The target is a nucleotidyltransferase domain-containing protein from Methanosarcinales.

Target sequence: MPEPPAPMQDKSVKTTELEPLPKGWEVVMYLKKVIRSLEIEAYKIFIFGSRARGESTVRSDYDFLILIKEKIDFEKKREVIRAVRRRMSERLIPVDMFIISTEEFEKYRTIVGNIVYSASREGIEI

Starting nanobody, numbered sequentially along the chain: DVQLVESGGGLVQPGGSLRLSCAASESIFRVYYLAWYRQGPGEQRELVAVINRAGTTGYADSVKGRFTISRDNAKNMVYLLMSNLRPEDTAVYYCNRLLDEPWGQGTQVTVSS

Predicted complex (target, then binder):
Amino acid sequence: MPEPPAPMQDKSVKTTELEPLPKGWEVVMYLKKVIRSLEIEAYKIFIFGSRARGESTVRSDYDFLILIKEKIDFEKKREVIRAVRRRMSERLIPVDMFIISTEEFEKYRTIVGNIVYSASREGIEI
Amino acid sequence: DVQLVESGGGLVQPGGSLRLSCAASESIFRVYYLAWYRQGPGEQRELVAVINRAGTTGYADSVKGRFTISRDNAKNMVYLLMSNLRPEDTAVYYCNRLLDEPWGQGTQVTVSS
Repeated sequence: MPEPPAPMQDKSVKTTELEPLPKGWEVVMYLKKVIRSLEIEAYKIFIFGSRARGESTVRSDYDFLILIKEKIDFEKKREVIRAVRRRMSERLIPVDMFIISTEEFEKYRTIVGNIVYSASREGIEI
Repeated sequence: DVQLVESGGGLVQPGGSLRLSCAASESIFRVYYLAWYRQGPGEQRELVAVINRAGTTGYADSVKGRFTISRDNAKNMVYLLMSNLRPEDTAVYYCNRLLDEPWGQGTQVTVSS
């Protein structure tokens, strides 16, 4: 009695479940490309939160702080954040981001409970 | 303002080896990712290797197993050890932060028989 050929077993069906998530350095490169395309002059960009602390999982959000030299108006800030989140979500990258001027950074980095306080303590420049 | 100096390039035969060096300013060296890129004639600049502050590395598929990125935190140096070089590795090699400006002048690597 011949055994059925392996072709009757569909071993290739599961290959679509193995698409890899982006590596951290790929996320950082893509973020920088997106920010550059939006023509804001980022002075420095920091990663903070669980990924900066080494406590992240593959599902953890990326927390970014964008430091700019001069304040931009609220509507421009909202537009930029929305655009970045949209482009990052197209690659399934969950991102929280904050845009803050150097003046605002110095003002808020000492205020316990403020997100800038957290970023100033654990942020790593990328 | 920010200084990156690449060195160690040269002419080498296929199968040969070279070690590239990158001297970085302290401010550059403190960033989370440092990387080597290369740009061949008429090509876009491409990422070759990356290393983070803890020493974790990543490589482009085209160089995996042949190239090794490393860092010396005491000297603020990043290295690229290239082995088993092929003609397609011919390029100007640059070190930098991930996708950031300015770029250094780079160091030319030419692999030809």

Nothing here was measured: all structures and effects on binding came from computational prediction.

## Design 1: positions 33 and 98

When Tyr33 to Lys and Leu98 to Gln were introduced into the starting nanobody, predicted binding was greatly weakened. In the parent, meaning the best design so far, Tyr33 of CDR1 lay against the target's helical residues Gly24, Trp25 and Val28 and hydrogen-bonded to the Trp25 backbone. Leu98 of CDR3 covered target Trp25, Val28 and Met29. The variant could not be placed reliably. Polar side chains probably suited this hydrophobic patch poorly, though neither replacement could be blamed alone.

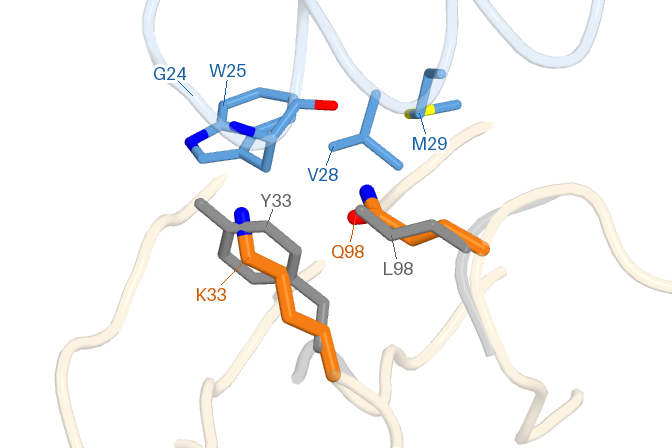
Tyr33 to Lys and Leu98 to Gln on the parent's pose, with old side chains gray, new ones orange, and target Gly24, Trp25, Val28 and Met29 blue. These views use one predicted model apiece and draw its polar contacts as dashes; the text goes by what most predictions agree on, which may be fewer bonds.

## Design 2: position 98

The interaction made by the Leu98 to Tyr variant lost much of the parent's predicted strength. Leucine had fitted against target Trp25, Val28 and Met29 while its backbone hydrogen-bonded to target Lys32. With tyrosine, no convincing arrangement emerged, suggesting that a long, rigid ring with a polar tip fitted this spot badly.

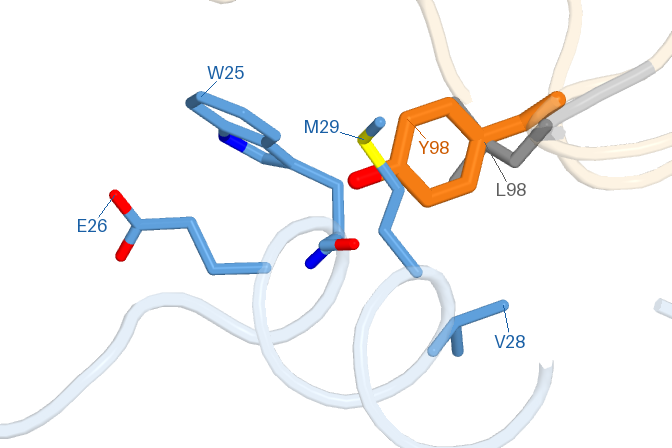
Leu98 to Tyr on the parent's pose, beside target Trp25, Glu26, Val28 and Met29.

## Design 3: positions 97 and 99

With Arg97 to Asn and Leu99 to Asp, the binder was predicted to hold the target less avidly. In CDR3, Arg97 had formed a salt bridge with target Glu125, and Leu99 had rested on target Met29 and Lys33. The variant's position was uncertain. Asparagine cannot make that salt bridge and aspartate offers little packing surface, so either loss could have mattered.

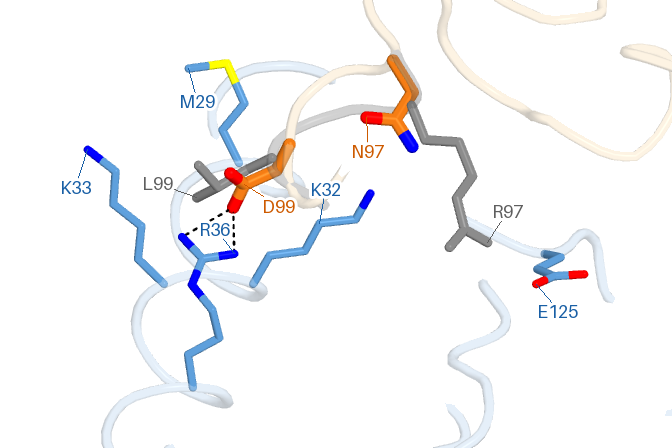
Arg97 to Asn and Leu99 to Asp, with target Met29, Lys32, Lys33, Arg36 and Glu125.

## Design 4: position 99

When Leu99 to Lys was introduced into the parent, modelled binding fell sharply. Besides its side-chain packing, Leu99 had made a backbone hydrogen bond to target Arg36. The lysine variant found no dependable pose, plausibly because its added positive charge was repelled by the target's Lys32, Lys33 and Arg36.

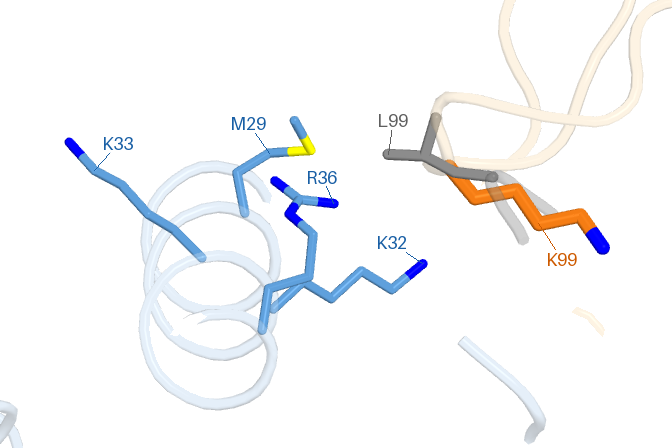
Leu99 to Lys, near target Met29, Lys32, Lys33 and Arg36.

## Design 5: position 33

The interaction made by the Tyr33 to Phe variant kept roughly the parent's predicted strength. Losing the hydroxyl removed the hydrogen bond to the target's Trp25 backbone. In a shifted pose, however, the ring still met target Gly24, Trp25 and Val28 and added Pro22, while binder Tyr32 reached target Ile126. The ring seemed more important than its hydroxyl, although the new packing may have compensated. The parent was retained.

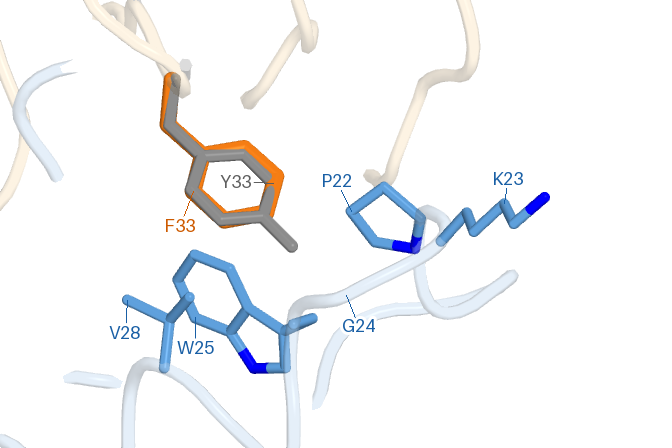
Tyr33 to Phe, with the parent laid onto the new pose near target Pro22, Gly24, Trp25 and Val28.

## Design 6: position 54

With Ala54 to Gly, the binder was expected to bind more avidly, and this design became the parent. The pose shifted, but neither residue at this CDR2 position touched the target consistently, so contacts did not explain the gain. Glycine permits backbone angles that alanine disfavors and may have let the loop settle more comfortably.

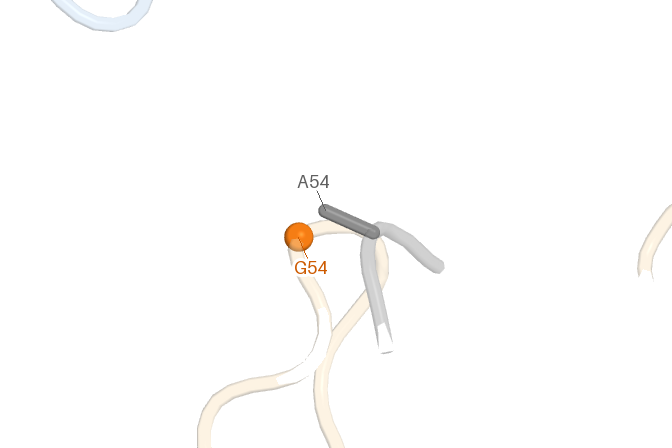
Ala54 to Gly, with no target residue close enough to be drawn.

## Design 7: positions 97 and 98

When Arg97 to Tyr and Leu98 to Met entered the new parent, predicted binding was severely weakened. No trustworthy pose remained. Tyrosine lacked the charge that had paired with target Glu125, and methionine, though hydrophobic, lacked the branched shape that had fitted target Trp25, Val28 and Met29. Their separate costs were unknown.

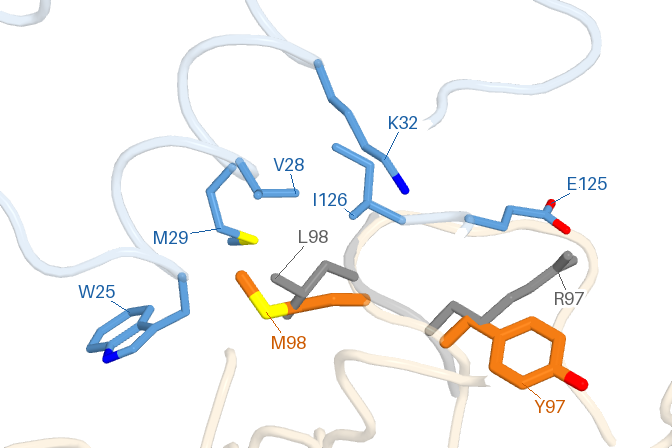
Arg97 to Tyr and Leu98 to Met on the parent's pose, with target Trp25, Val28, Met29, Lys32 and Glu125.

## Design 8: positions 33 and 50

The variant carrying Tyr33 to Asn and Val50 to Tyr lost a great deal of computed binding strength against the parent. Both original residues had touched target Trp25, and the variant had no well-defined placement. Asparagine removed the ring that phenylalanine had preserved, while tyrosine at CDR2 position 50 may have crowded the tryptophan. Either could have disrupted the patch.

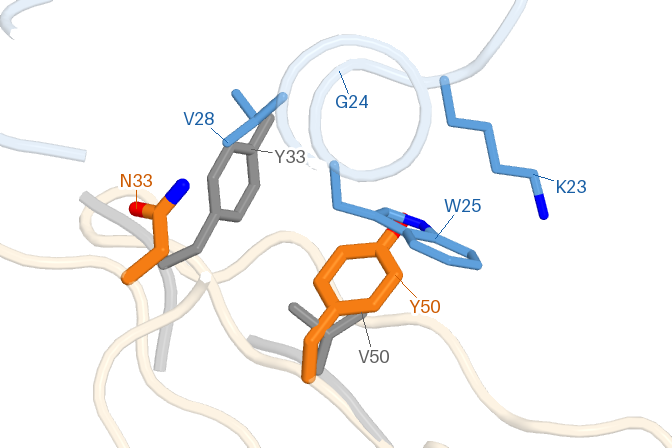
Tyr33 to Asn and Val50 to Tyr on the parent's pose, beside target Lys23, Gly24, Trp25 and Val28.

## Design 9: position 98

With Leu98 to Tyr, now in the Gly54 background, the binder was predicted to bind far less avidly. Leucine's contacts with target Trp25, Val28 and Met29 again gave way to an unresolved pose. Seeing this in two backgrounds strengthened the inference that tyrosine was a poor fit against this helix.

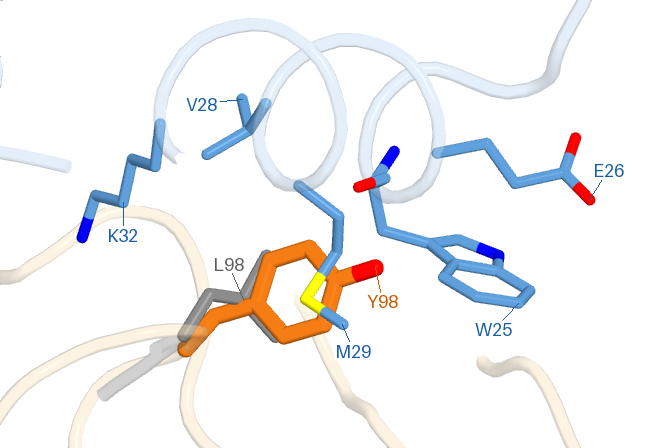
Leu98 to Tyr on the parent's pose, with target Trp25, Glu26, Val28, Met29 and Lys32.

## Design 10: position 32

When Tyr32 to Leu was introduced into the parent, predicted binding improved. The CDR1 tyrosine had leaned on target Ile124 and shared a backbone-to-backbone hydrogen bond with target Glu125. Leucine kept both and also reached target Ile126, suggesting that a compact aliphatic group nestled better against the isoleucines. The pose shifted and binder Asp100 lost its salt bridge with target Lys32, but the replacement was carried forward.

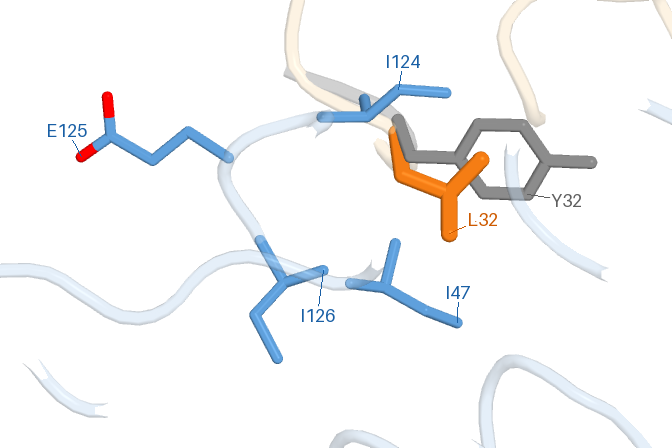
Tyr32 to Leu, with the parent laid onto the new pose near target Ile47, Ile124, Glu125 and Ile126.

## Design 11: positions 56 and 99

The variant combining Thr56 to Asp and Leu99 to Glu gained predicted strength over the parent and succeeded it. Position 56 made no lasting target contact before or after. Glu99 gave up leucine's packing against target Lys32, kept that against Met29 and Lys33, and added a salt bridge to its backbone hydrogen bond with Arg36.

As the pose adjusted, binder Asp100 regained its salt bridge with target Lys32. Binder Arg97 gained a backbone hydrogen bond to that lysine and packed against target Glu125. Glutamate plausibly suited the basic patch where lysine had fared badly, but this design alone could not divide the credit.

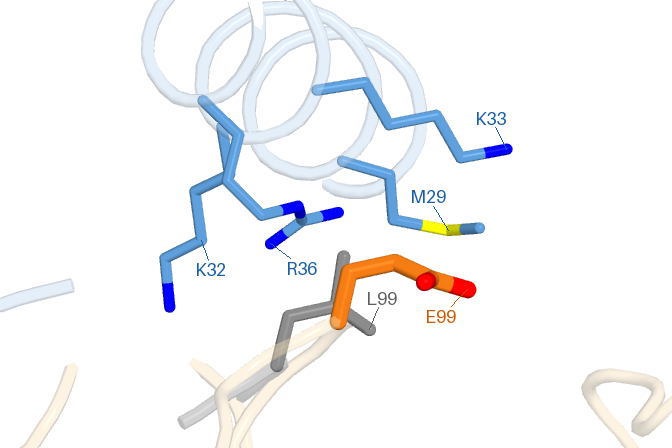
Leu99 to Glu, with target Met29, Lys32, Lys33 and Arg36.

## Design 12: position 57

With Thr57 to Phe, the binder was expected to bind about as before. The CDR2 threonine had no persistent partner, whereas phenylalanine reached Pro5 and Ala6 near the target's amino terminus. Extra contact outside the main site apparently added little, and the replacement was not kept.

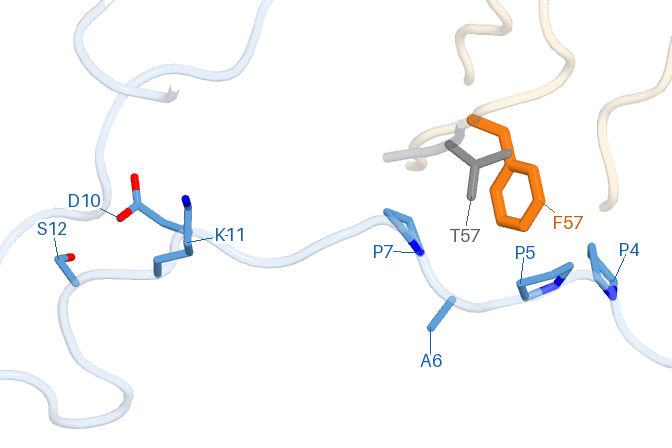
Thr57 to Phe, near target Pro4, Pro5, Ala6 and Pro7.

## Design 13: positions 31 and 50

When Val31 to His and Val50 to Met were introduced, modelled binding was greatly weakened. His31 still touched target Glu125, and Met50 extended beyond target Trp25 to Leu18 and Pro22. The shifted binder also picked up contacts with target Ser12, Val13 and Lys23. However, binder Tyr33 left target Gly24, and binder Arg97 lost its backbone hydrogen bond to target Lys32. One or both larger side chains may have traded central fit for peripheral contacts.

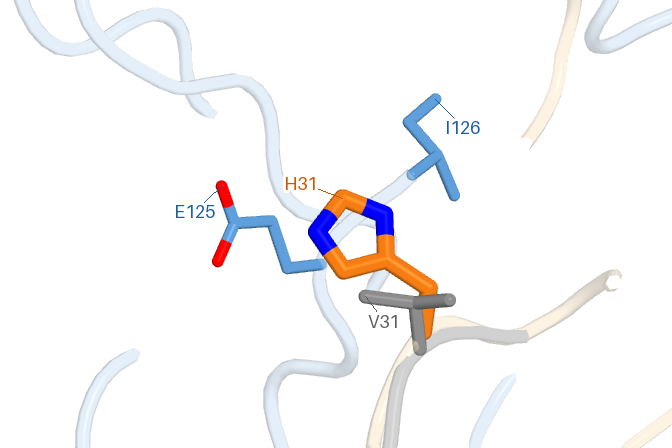
Val31 to His, with the parent laid onto the new pose beside target Glu125 and Ile126.

## Design 14: position 53

The interaction made by the Arg53 to Ile variant lost much of the parent's computed strength. Both side chains touched target Ile124, so that contact did not explain the loss, but the binder adopted a different pose. Arginine's length or charge may have helped orient CDR2 in a way that short, branched isoleucine could not.

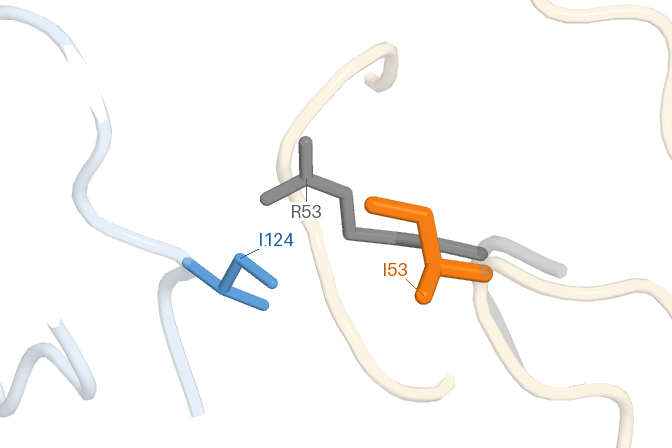
Arg53 to Ile, with the parent laid onto the new pose beside target Ile124.

## Design 15: position 56

With Asp56 to Asn, the binder was predicted to bind less avidly. Neither residue held a steady target contact. In a shifted pose, binder Val31 and Arg97 stopped packing against target Glu125, while binder Arg30 gained a backbone-to-backbone hydrogen bond with it. Since asparagine resembles aspartate in shape but is neutral, the charge may have helped indirectly.

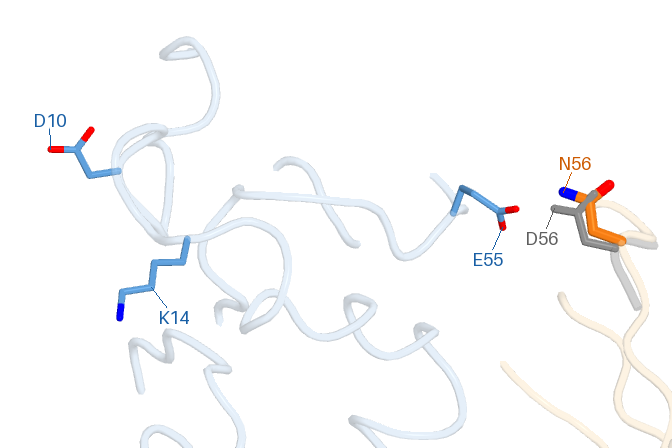
Asp56 to Asn, with target Asp10, Lys14 and Glu55.

## Design 16: position 99

When Glu99 to Leu restored the original residue, predicted binding dropped steeply. The salt bridge and backbone hydrogen bond to target Arg36 disappeared, and the binder sat differently, with leucine against target Val13, Thr15 and Met29. Because Asp56 stayed, this design isolated the value of Glu99 in this background, where its charge probably helped anchor CDR3.

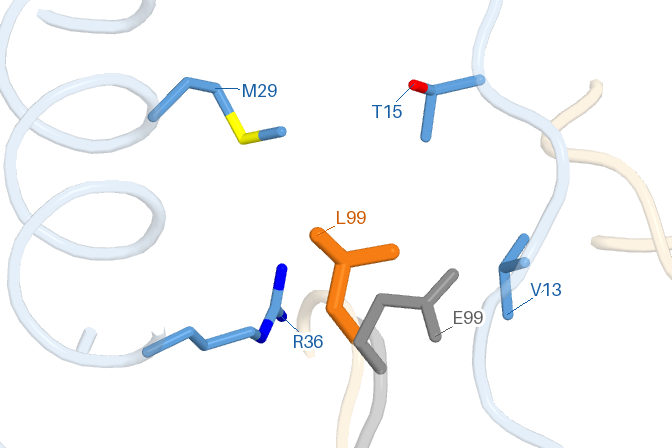
Glu99 to Leu, with the parent laid onto the new pose near target Val13, Thr15, Met29 and Arg36.

## Design 17: position 32

The interaction made by the Leu32 to Phe variant was computed to be far weaker than the parent's. Phenylalanine kept leucine's contacts with target Ile124, Glu125 and Ile126 and added Ile47. The pose shifted, with binder Val31 leaving target Glu125 and binder Arg30 bonding to that residue's backbone. These contacts did not readily explain so large a loss, but leucine had now outperformed both tyrosine and phenylalanine, suggesting that a ring fitted less well here.

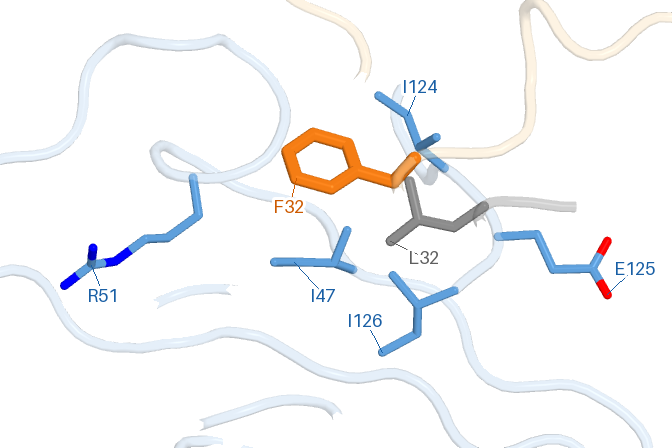
Leu32 to Phe, with target Ile47, Arg51, Ile124, Glu125 and Ile126.

## The resulting binder

Design 11 was the best overall, with far better predicted binding than the start and a confidently modelled interface. It carried Tyr32 to Leu, Ala54 to Gly, Thr56 to Asp and Leu99 to Glu.

Final sequence: DVQLVESGGGLVQPGGSLRLSCAASESIFRVLYLAWYRQGPGEQRELVAVINRGGDTGYADSVKGRFTISRDNAKNMVYLLMSNLRPEDTAVYYCNRLEDEPWGQGTQVTVSS

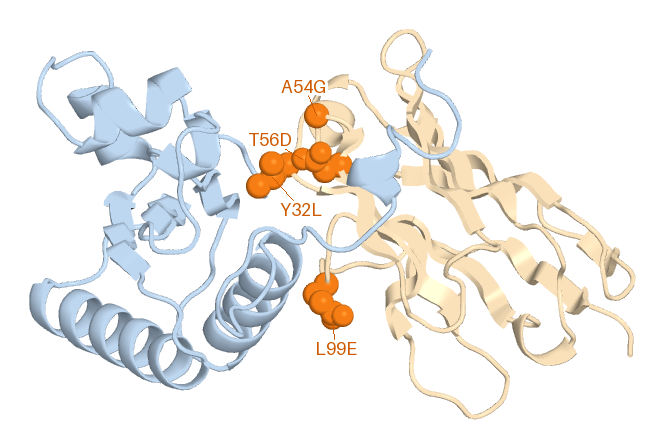
The whole final complex, with the target pale blue, the binder pale orange and side chains that differ from the start as orange spheres.

The predictions favored a binder that covered the target's hydrophobic Trp25, Val28 and Met29 with an aromatic ring at position 33 and leucine at 98, supported by binder Leu47 and Val50. Beside that patch, they favored acidic side chains, with binder Glu99 pairing with target Arg36 and binder Asp100 with target Lys32. At the target's carboxyl terminus, they preferred leucine at binder position 32 against Ile124 and Ile126, while binder Arg53 met Ile124 and binder Val31 and Arg97 engaged Glu125. Binder Gly54 and Asp56 were also favored, despite making no steady contact.

The predictions argued against aromatic rings at binder position 32, tyrosine at 98, lysine or a return to leucine at 99, isoleucine at 53 and asparagine at 56. Removing Arg97 or the ring at 33, or enlarging Val31 or Val50, also looked unfavorable, though these were tested only in paired replacements. Overall, the models favored matching shape and charge at the main site over additional contacts around its edge.